The target is a sigma-70 family RNA polymerase sigma factor from Pseudomonadota.

Target sequence: MTDNPDANTSLDAFEAALQPLWQRAQDGDDVAYRQALEQIATRLRGWLRRRMQTLPDDIEDLLQETLLAIHLQRGTYDPAVPVSRWVLAIARYKLIDLWRRRGRREARHLALDDLGEDALPTMADELPVQRDLATLLRALPAAQRDAITMTKLEGLTMAEASQRSGASVSALKVQVHRGLKRLAELARKTL

Starting minibinder: RRRRRRLALLYVIAYLFPLDEEEFKELFAILVAGDDDDDEDEVERELEEGLRFVRRLRRIRRRR

Structure prediction before any mutation:
């Protein structure tokens, strides 16, 4: 239960290996970038394997989806955040999304588990854009926020969300649409 | 500067939320392309890049 005494050392080693490659990649060095992606892929495969013991056949697809996301978002990386933490945050969100598609219970337990193992604190674990999203969601009217949370973040089907909330499927579809539009409008005004 | 942050948010939304191409276009119009001052060529390029991202995600997810 307790003892992974190498966890901090392993993450520190990952950061030490990755940071110089990532810095050169950000400056346009394509060889360093390929080397960085190889380091990321190796680490993420192990990280995912530990968390996907019930879904082993999905590991490589999720890894590729995560690497694609990292590639496409590399221009938004905030240098104030350690690159190892940024990469793991993306992987965490991809895993939550997969579990939502497969089942709500596992997505819920993954969120709690992240608080206990790799999600140490505070300063380094958030993407700045993810904080923006959380702030915007809190500003939505409750019906819109709840509909988005159930169907987009928790991965409930419209039927499942209807059963939980008591609202009809058509009402939920309207609230999701309104919520996404409202969220974009708020972001336009505040970002 | 602010435009880049809004574009980054749209990419985060696209991958946390399963968006189809029409949803992406609508959000892009609000978040990124809503200013009449925008360079239309840059806006079109950004939209096309974003749609390619959405298509790649759908292709990857469809394989499993």
């Amino acid at each position: 239960m307790t003892d992974n005494p190498d966890a901090n050392t392993s993450l520190d080693a990952f950061e030490a290996a990755l940071q110089p490659l990532w810095q050169r990649a950000q400056d346009g060095d394509d060889v360093a970038y390929r080397q960085a992606l190889e380091q990321i892929a190796t680490r993420l495969r192990g990280w995912l394997r530990r968390r996907m013991q019930t879904l082993p056949d999905d590991i490589e697809d999720l890894l590729q989806e995560t690497l694609l996301a990292i590639h496409l978002q590399r221009g938004t990386y905030d240098p104030a955040v350690p690159v190892s933490r940024w990469v793991l945050a993306i992987a965490r969100y991809k895993l939550i999304d997969l579990w939502r598609r497969r089942g709500r219970r596992e997505a819920r337990h993954l969120a709690l588990d992240d608080l206990g193992e790799d999600a140490l604190p505070t300063m380094a674990d958030e993407l700045p854009v993810q904080r923006d999203l959380a702030t915007l969601l809190r500003a939505l009217p409750a019906a819109q926020r709840d509909a988005i949370t159930m169907t987009k973040l928790e991965g409930l089907t419209m039927a499942e969300a209807s059963q939980r909330s008591g609202a009809s499927v058509s009402a939920l579809k309207v609230q999701v649409h309104r919520g996404l539009k409202r969220l974009a409008e708020l972001a336009r005004k505040t970002l | 500067r602010r435009r880049r942050r809004r574009l980054a948010l749209l990419y985060v939304i696209a991958y946390l939320f399963p968006l189809d191409e029409e949803e992406f276009k609508e959000l892009f119009a609000i978040l990124v392309a809503g200013d009449d001052d925008d360079d239309e060529d840059e806006v079109e390029r950004e939209l096309e890049e974003g749609l390619r991202f959405v298509r790649r995600l759908r292709r990857i997810r469809r394989r499993r």

All structures and binding outcomes here are computed predictions, with no measurements behind them.

The first candidate makes E26D in the binder's second helix, where the glutamate only grazes target H177 and K181. The variant's predicted affinity stays about level with the running best, here the starting design. The shorter aspartate has no lasting target contact, so the glutamate was probably contributing little. E26 stays.

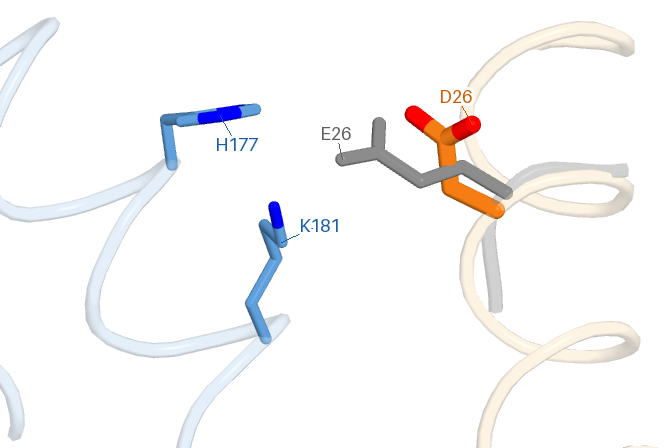
E26D beside target H177 and K181, with the old side chain in gray, the new one in orange and target residues in blue. Only one of the repeated predictions is pictured each time, with dashes for its possible hydrogen bonds; the discussion ignores those that don't recur across predictions.

Next, I60A trims a third-helix isoleucine that rests against target E65. With this mutation, the binder is expected to bind about equally well. The pose shifts, leaving alanine brushing target A111, while binder Y11, Y15 and L16 lose contacts with target Q73, K94 and Y93, respectively. The isoleucine's bulk seems dispensable, but the running best is unchanged.

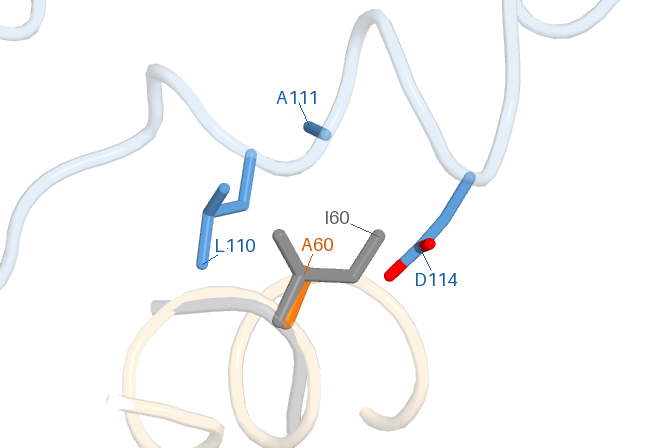
I60A with target L110, A111 and D114, the old binder laid onto the new pose.

The next candidate combines L9K, Y15F, E23S and L57P. In the first helix, L9 lies against target V129 and L133, and Y15 against target A69 and K94. Binder E23 has no steady partner, and third-helix L57 meets target E65. Carrying these mutations, the binder is severely impaired in predicted binding, and no reliable pose emerges. A charge on a hydrophobic patch and a proline inside a helix are both plausible causes, though neither is isolated.

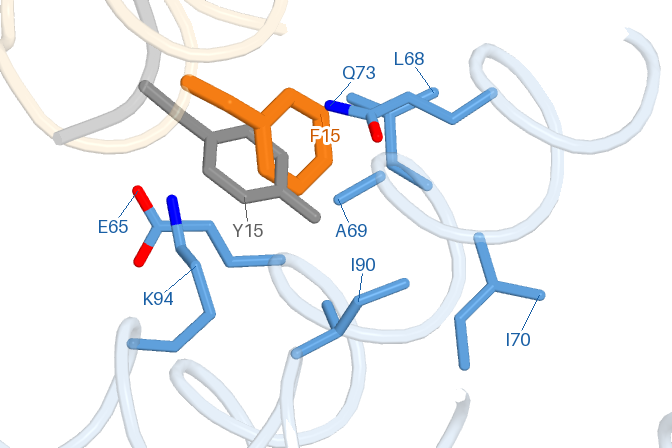
Y15F near target A69, Q73 and K94, the variant laid onto the earlier pose.

G34A adds a methyl group to a loop glycine that just reaches target R188. Introducing it is predicted to leave binding about as it was. Alanine and binder L31 now lean on R188, but binder I30 loses its backbone hydrogen bond to that residue. Gains and losses may cancel, and the glycine stays.

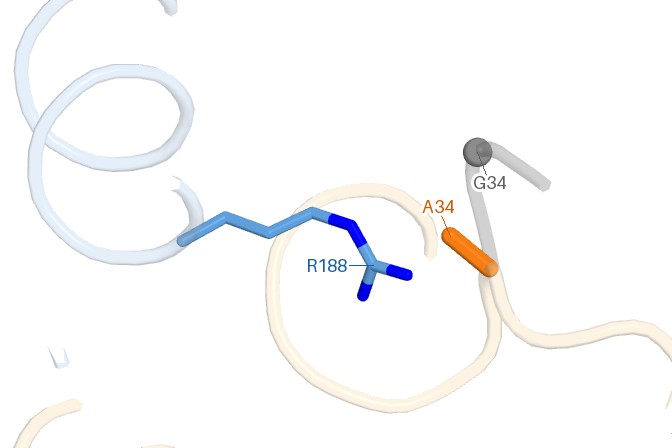
G34A next to target R188.

E23D, E26T, L31V and I60A come together. Second-helix L31 sits against target A184 and A187, and I60 against target E65, while the two binder glutamates make little or no contact. This variant's computed affinity sinks below the running best, and its placement is uncertain. Valine is shorter than leucine and less comfortable in a helix, which could matter, but the combination cannot pin the loss on it.

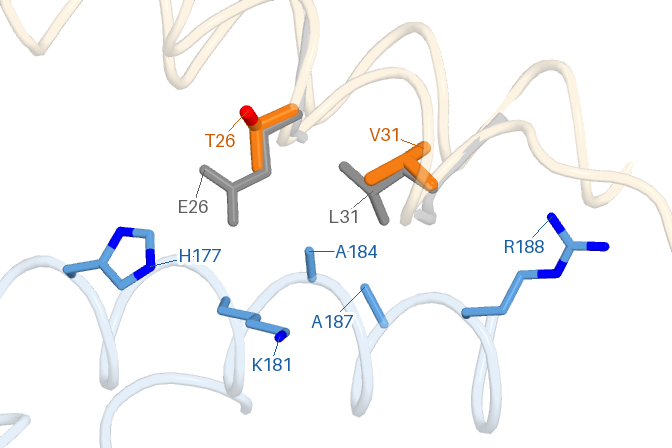
L31V and E26T with target H177, K181, A184 and A187, the variant laid onto the earlier pose.

L31D alone replaces that leucine facing target A184 and A187. If it is made, the binder is expected to bind worse. There is no dependable pose to inspect, but two alanines offer a carboxylate nothing in return for the water it would shed. The position probably prefers a hydrophobic side chain, and leucine stays.

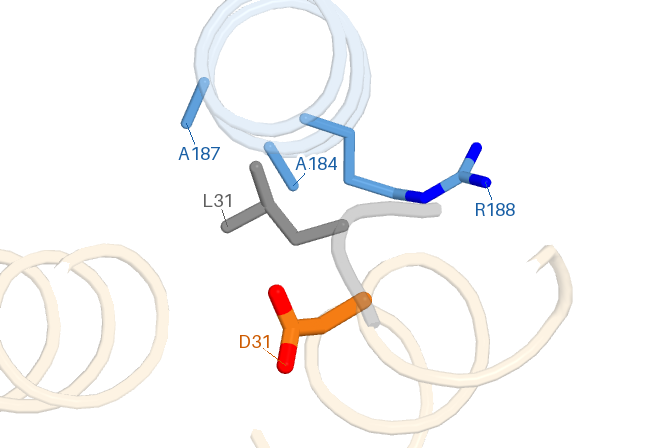
L31D with target A184, A187 and R188.

L9F enlarges the first-helix leucine that touches target V129 and L133. Carrying it, the binder is improved in modelled binding and becomes the running best. The ring keeps both partners and also reaches target D132, L136, A187 and L191, although binder R5 loses its salt bridge to D132. Phenylalanine appears to fill a largely hydrophobic space between target helices that leucine only partly occupies.

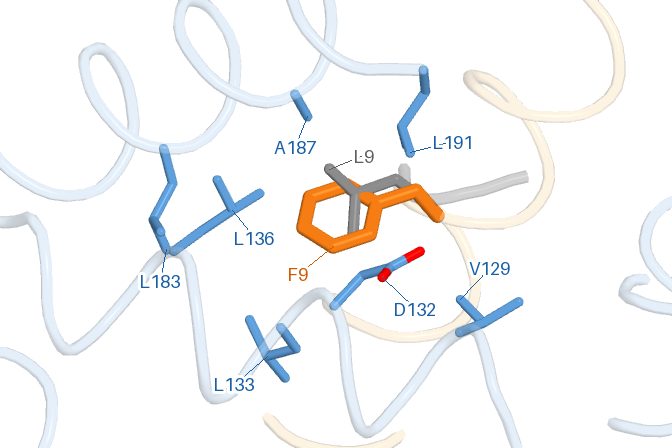
L9F among target V129, D132, L133, L136, A187 and L191.

On that background come Y15F, L27D, V32D and R56L. Binder Y15 contacts target A69 and K94, second-helix L27 covers target L180, V32 skims target R188, and third-helix R56 lies along target L68. Introducing the set is predicted to lower binding sharply, and the complex cannot be modelled with confidence. Putting aspartate against target L180 is a reasonable suspect. Y15F has now appeared in two badly performing sets, but its own effect is unknown.

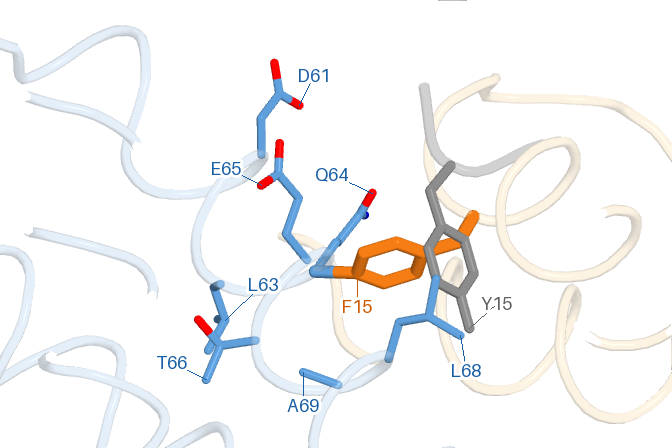
Y15F with target Q64, E65, L68 and A69.

Another candidate carries R4H, I30L, F53I and R61G. Binder R4 has no steady contact, and I30 nestles against target K181, A184 and E185. In the third helix, F53 touches target L72, and R61 forms a salt bridge with target D97. The variant's predicted affinity falls below the running best. In a shifted pose, L30 keeps most of the old contacts, while I53 and G61 no longer engage the target. Losing those third-helix interactions may explain the drop, though the effects cannot be separated.

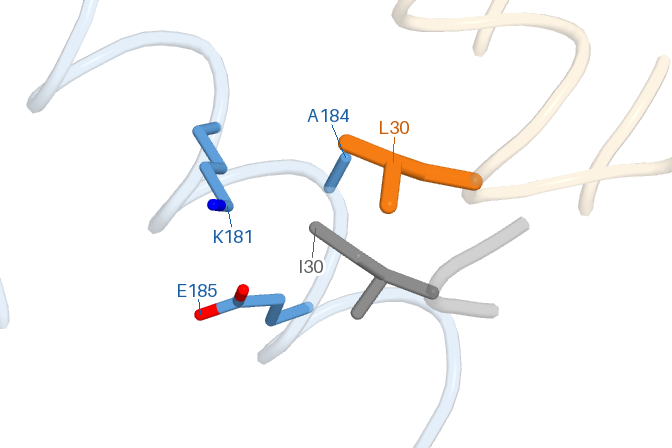
I30L facing target K181, A184 and E185.

V12Y replaces a small first-helix side chain that contacts target V129. With this mutation, the binder is expected to bind far better, and it becomes the running best. Tyrosine retains V129 and extends to target Q130 and L133. Binder I13 also meets L133, and binder R5 regains its salt bridge with target D132. The likely benefit is fuller coverage of the patch already occupied by binder F9, one helical turn away.

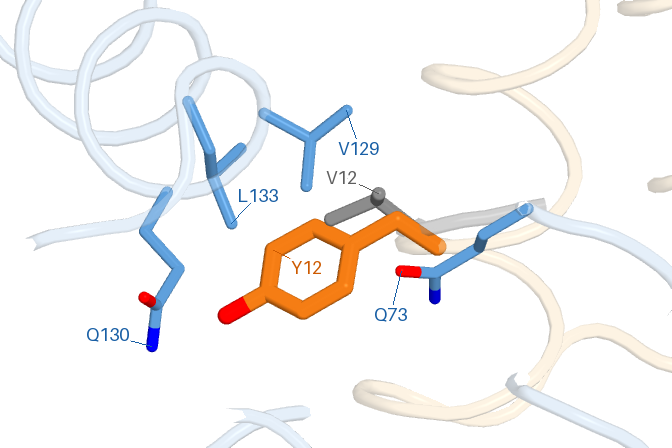
V12Y with target Q73, V129, Q130 and L133.

R1S, K25R, L27M and G34P follow. Binder L27 rests on target L180 and A184, G34 grazes target R188, and the other two have no stable contacts. Carrying these mutations, the binder is improved in predicted binding, so all four go forward. Methionine adds target L183 to leucine's partners, while S1, R25 and P34 make no steady contact. A longer hydrophobic reach or a stiffer loop could help, but neither is tested alone.

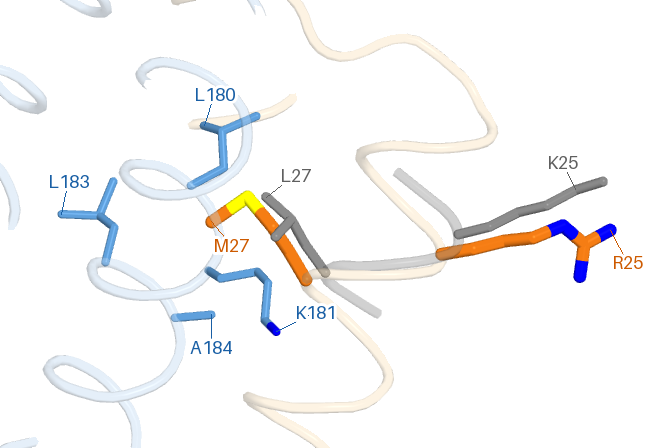
L27M and K25R with target L180, K181, L183 and A184.

The next set is I13V, A29E, D38A and I60A. Binder I13 touches target L133 and I60 touches target E65, while A29 and loop residue D38 lack regular partners. Introducing the set is predicted to raise binding, making this the running best. Valine still meets L133, A60 only brushes E65, and E29 and A38 remain unengaged. Backbone hydrogen bonds to target R188 are actually lost, so the contacts do not explain the gain.

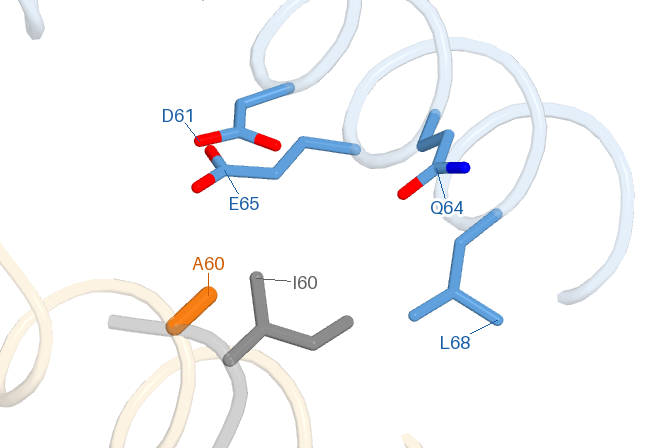
I60A near target D61, Q64, E65 and L68.

L16D puts an acid late in the first helix, where leucine lies against target L153. The variant's modelled affinity sinks below the running best. Aspartate hydrogen-bonds to target Y93 and touches target L133 instead. That bond probably cannot repay the lost leucine packing and the cost of a charge in greasy surroundings, and L16 is retained.

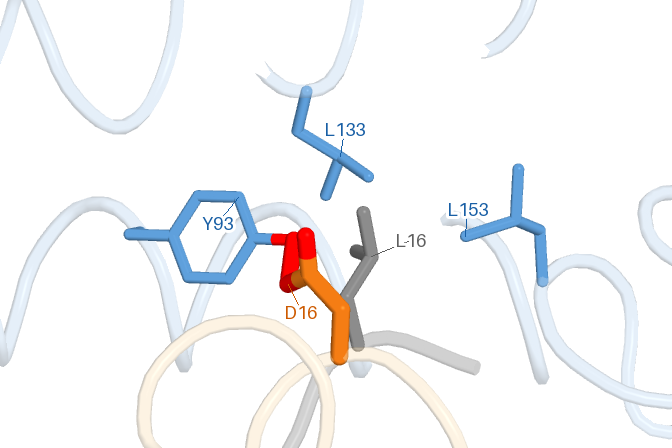
L16D with target Y93, L133 and L153.

R56M removes the charge from a third-helix residue that now lies along target L72. If it is made, the binder is expected to bind about equally well. Methionine has only a glancing contact with target L68, suggesting that neither the arginine's charge nor its packing is critical. R56 stays.

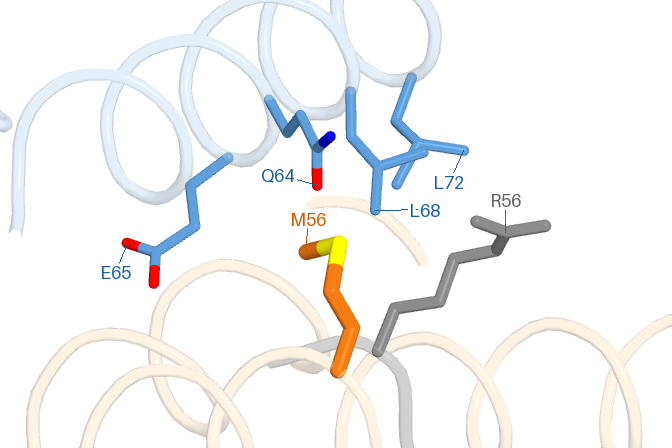
R56M near target Q64, E65, L68 and L72.

R64Q changes the binder's last residue, which pairs with target E65 but also sits near the positive target residues R101 and R102. Carrying it, the binder is essentially unchanged in computed binding. Glutamine holds no steady contact, so giving up an attraction and a repulsion together may even out. The mutation is not kept.

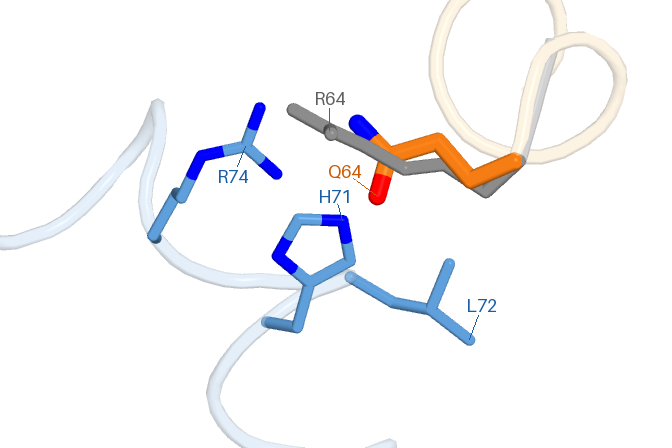
R64Q with target H71, L72 and R74, the old binder laid onto the new pose.

M27L, F53N, R56K and A60G are tried together. Binder M27 contacts target L180, L183 and A184, F53 contacts target L72 and Q73, R56 shares L72, and A60 skims target E65. Introducing these mutations is predicted to lower binding. Leucine loses target L183, asparagine keeps only L72, lysine moves to target L68, and glycine makes only faint contacts. Thinner packing and a third helix weakened by asparagine and glycine could both contribute. The set is dropped.

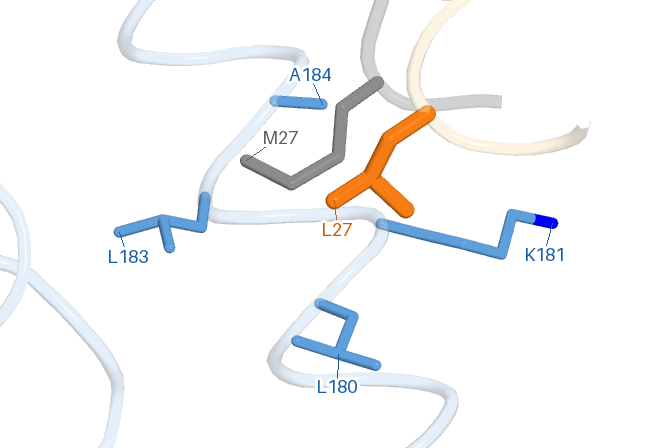
M27L with target L180, K181, L183 and A184.

A8H enlarges a first-helix alanine that sits against target T76. The variant's predicted affinity stays roughly level with the running best. Histidine keeps T76 and adds target V129, so there seems to be room here but little reward for filling it. Alanine stays.

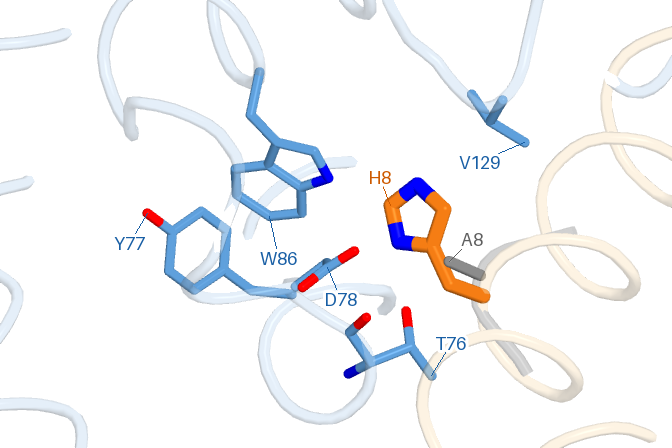
A8H near target T76, Y77, W86 and V129.

F17W enlarges the ring at the end of the first helix, which is surrounded by target L133, I148, K152, L153, L180 and L183. With this mutation, the binder is expected to bind worse. Tryptophan keeps those partners and adds target L137, but the pose shifts and binder R5 and F9 both lose hold of target D132. Phenylalanine probably fills this pocket already, so extra bulk displaces the helix.

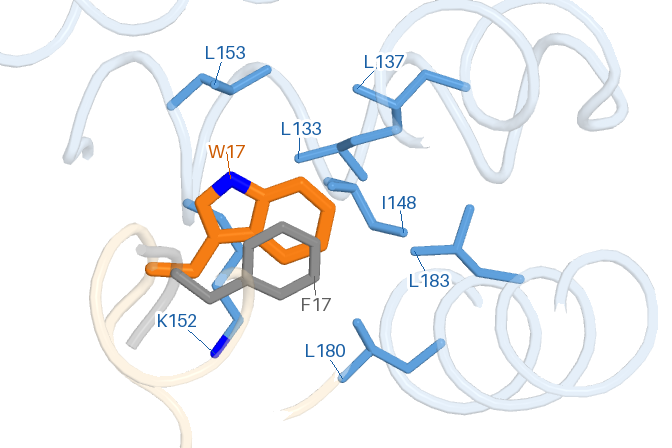
F17W among target L133, L137, I148, K152, L153, L180 and L183.

The best design overall carries R1S, L9F, V12Y, I13V, K25R, L27M, A29E, G34P, D38A and I60A. It is predicted to bind far better than the start, with a confidently modelled interface.

Final sequence: SRRRRRLAFLYYVAYLFPLDEEEFREMFEILVAPDDDADEDEVERELEEGLRFVRRLRRARRRR

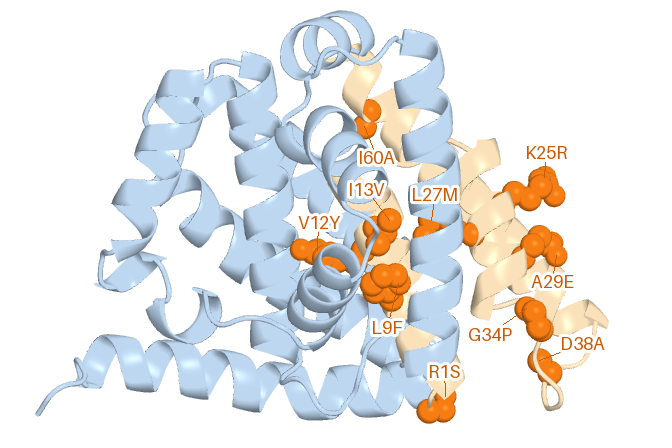
The final complex, with the target in pale blue, the binder in pale orange and side chains that differ from the start as orange spheres.

For this target, the predictions favor a first helix that lays aromatic side chains across the hydrophobic surface around target V129, L133 and L183. That means phenylalanine at binder position 9, tyrosine at 12, which also hydrogen-bonds to target Y93 in the final model, and phenylalanine rather than tryptophan at 17. Binder position 16 suits leucine, against target L153. On the second helix, hydrophobic M27, I30 and L31 cover the target helix from L180 to R188.

Around that core, the final model pairs binder R5 with target D132, E23 with target K152 and R61 with target D97, and sets binder F53 against target L72, though none of these is tested singly. Binder positions 8, 26, 34, 56, 60 and 64 each tolerate a substitution. The predictions argue against aspartate at 16 or 31 and extra bulk at 17. Less directly, through combined mutations, they also warn against charges at 9 or 27 and against proline or glycine within the third helix.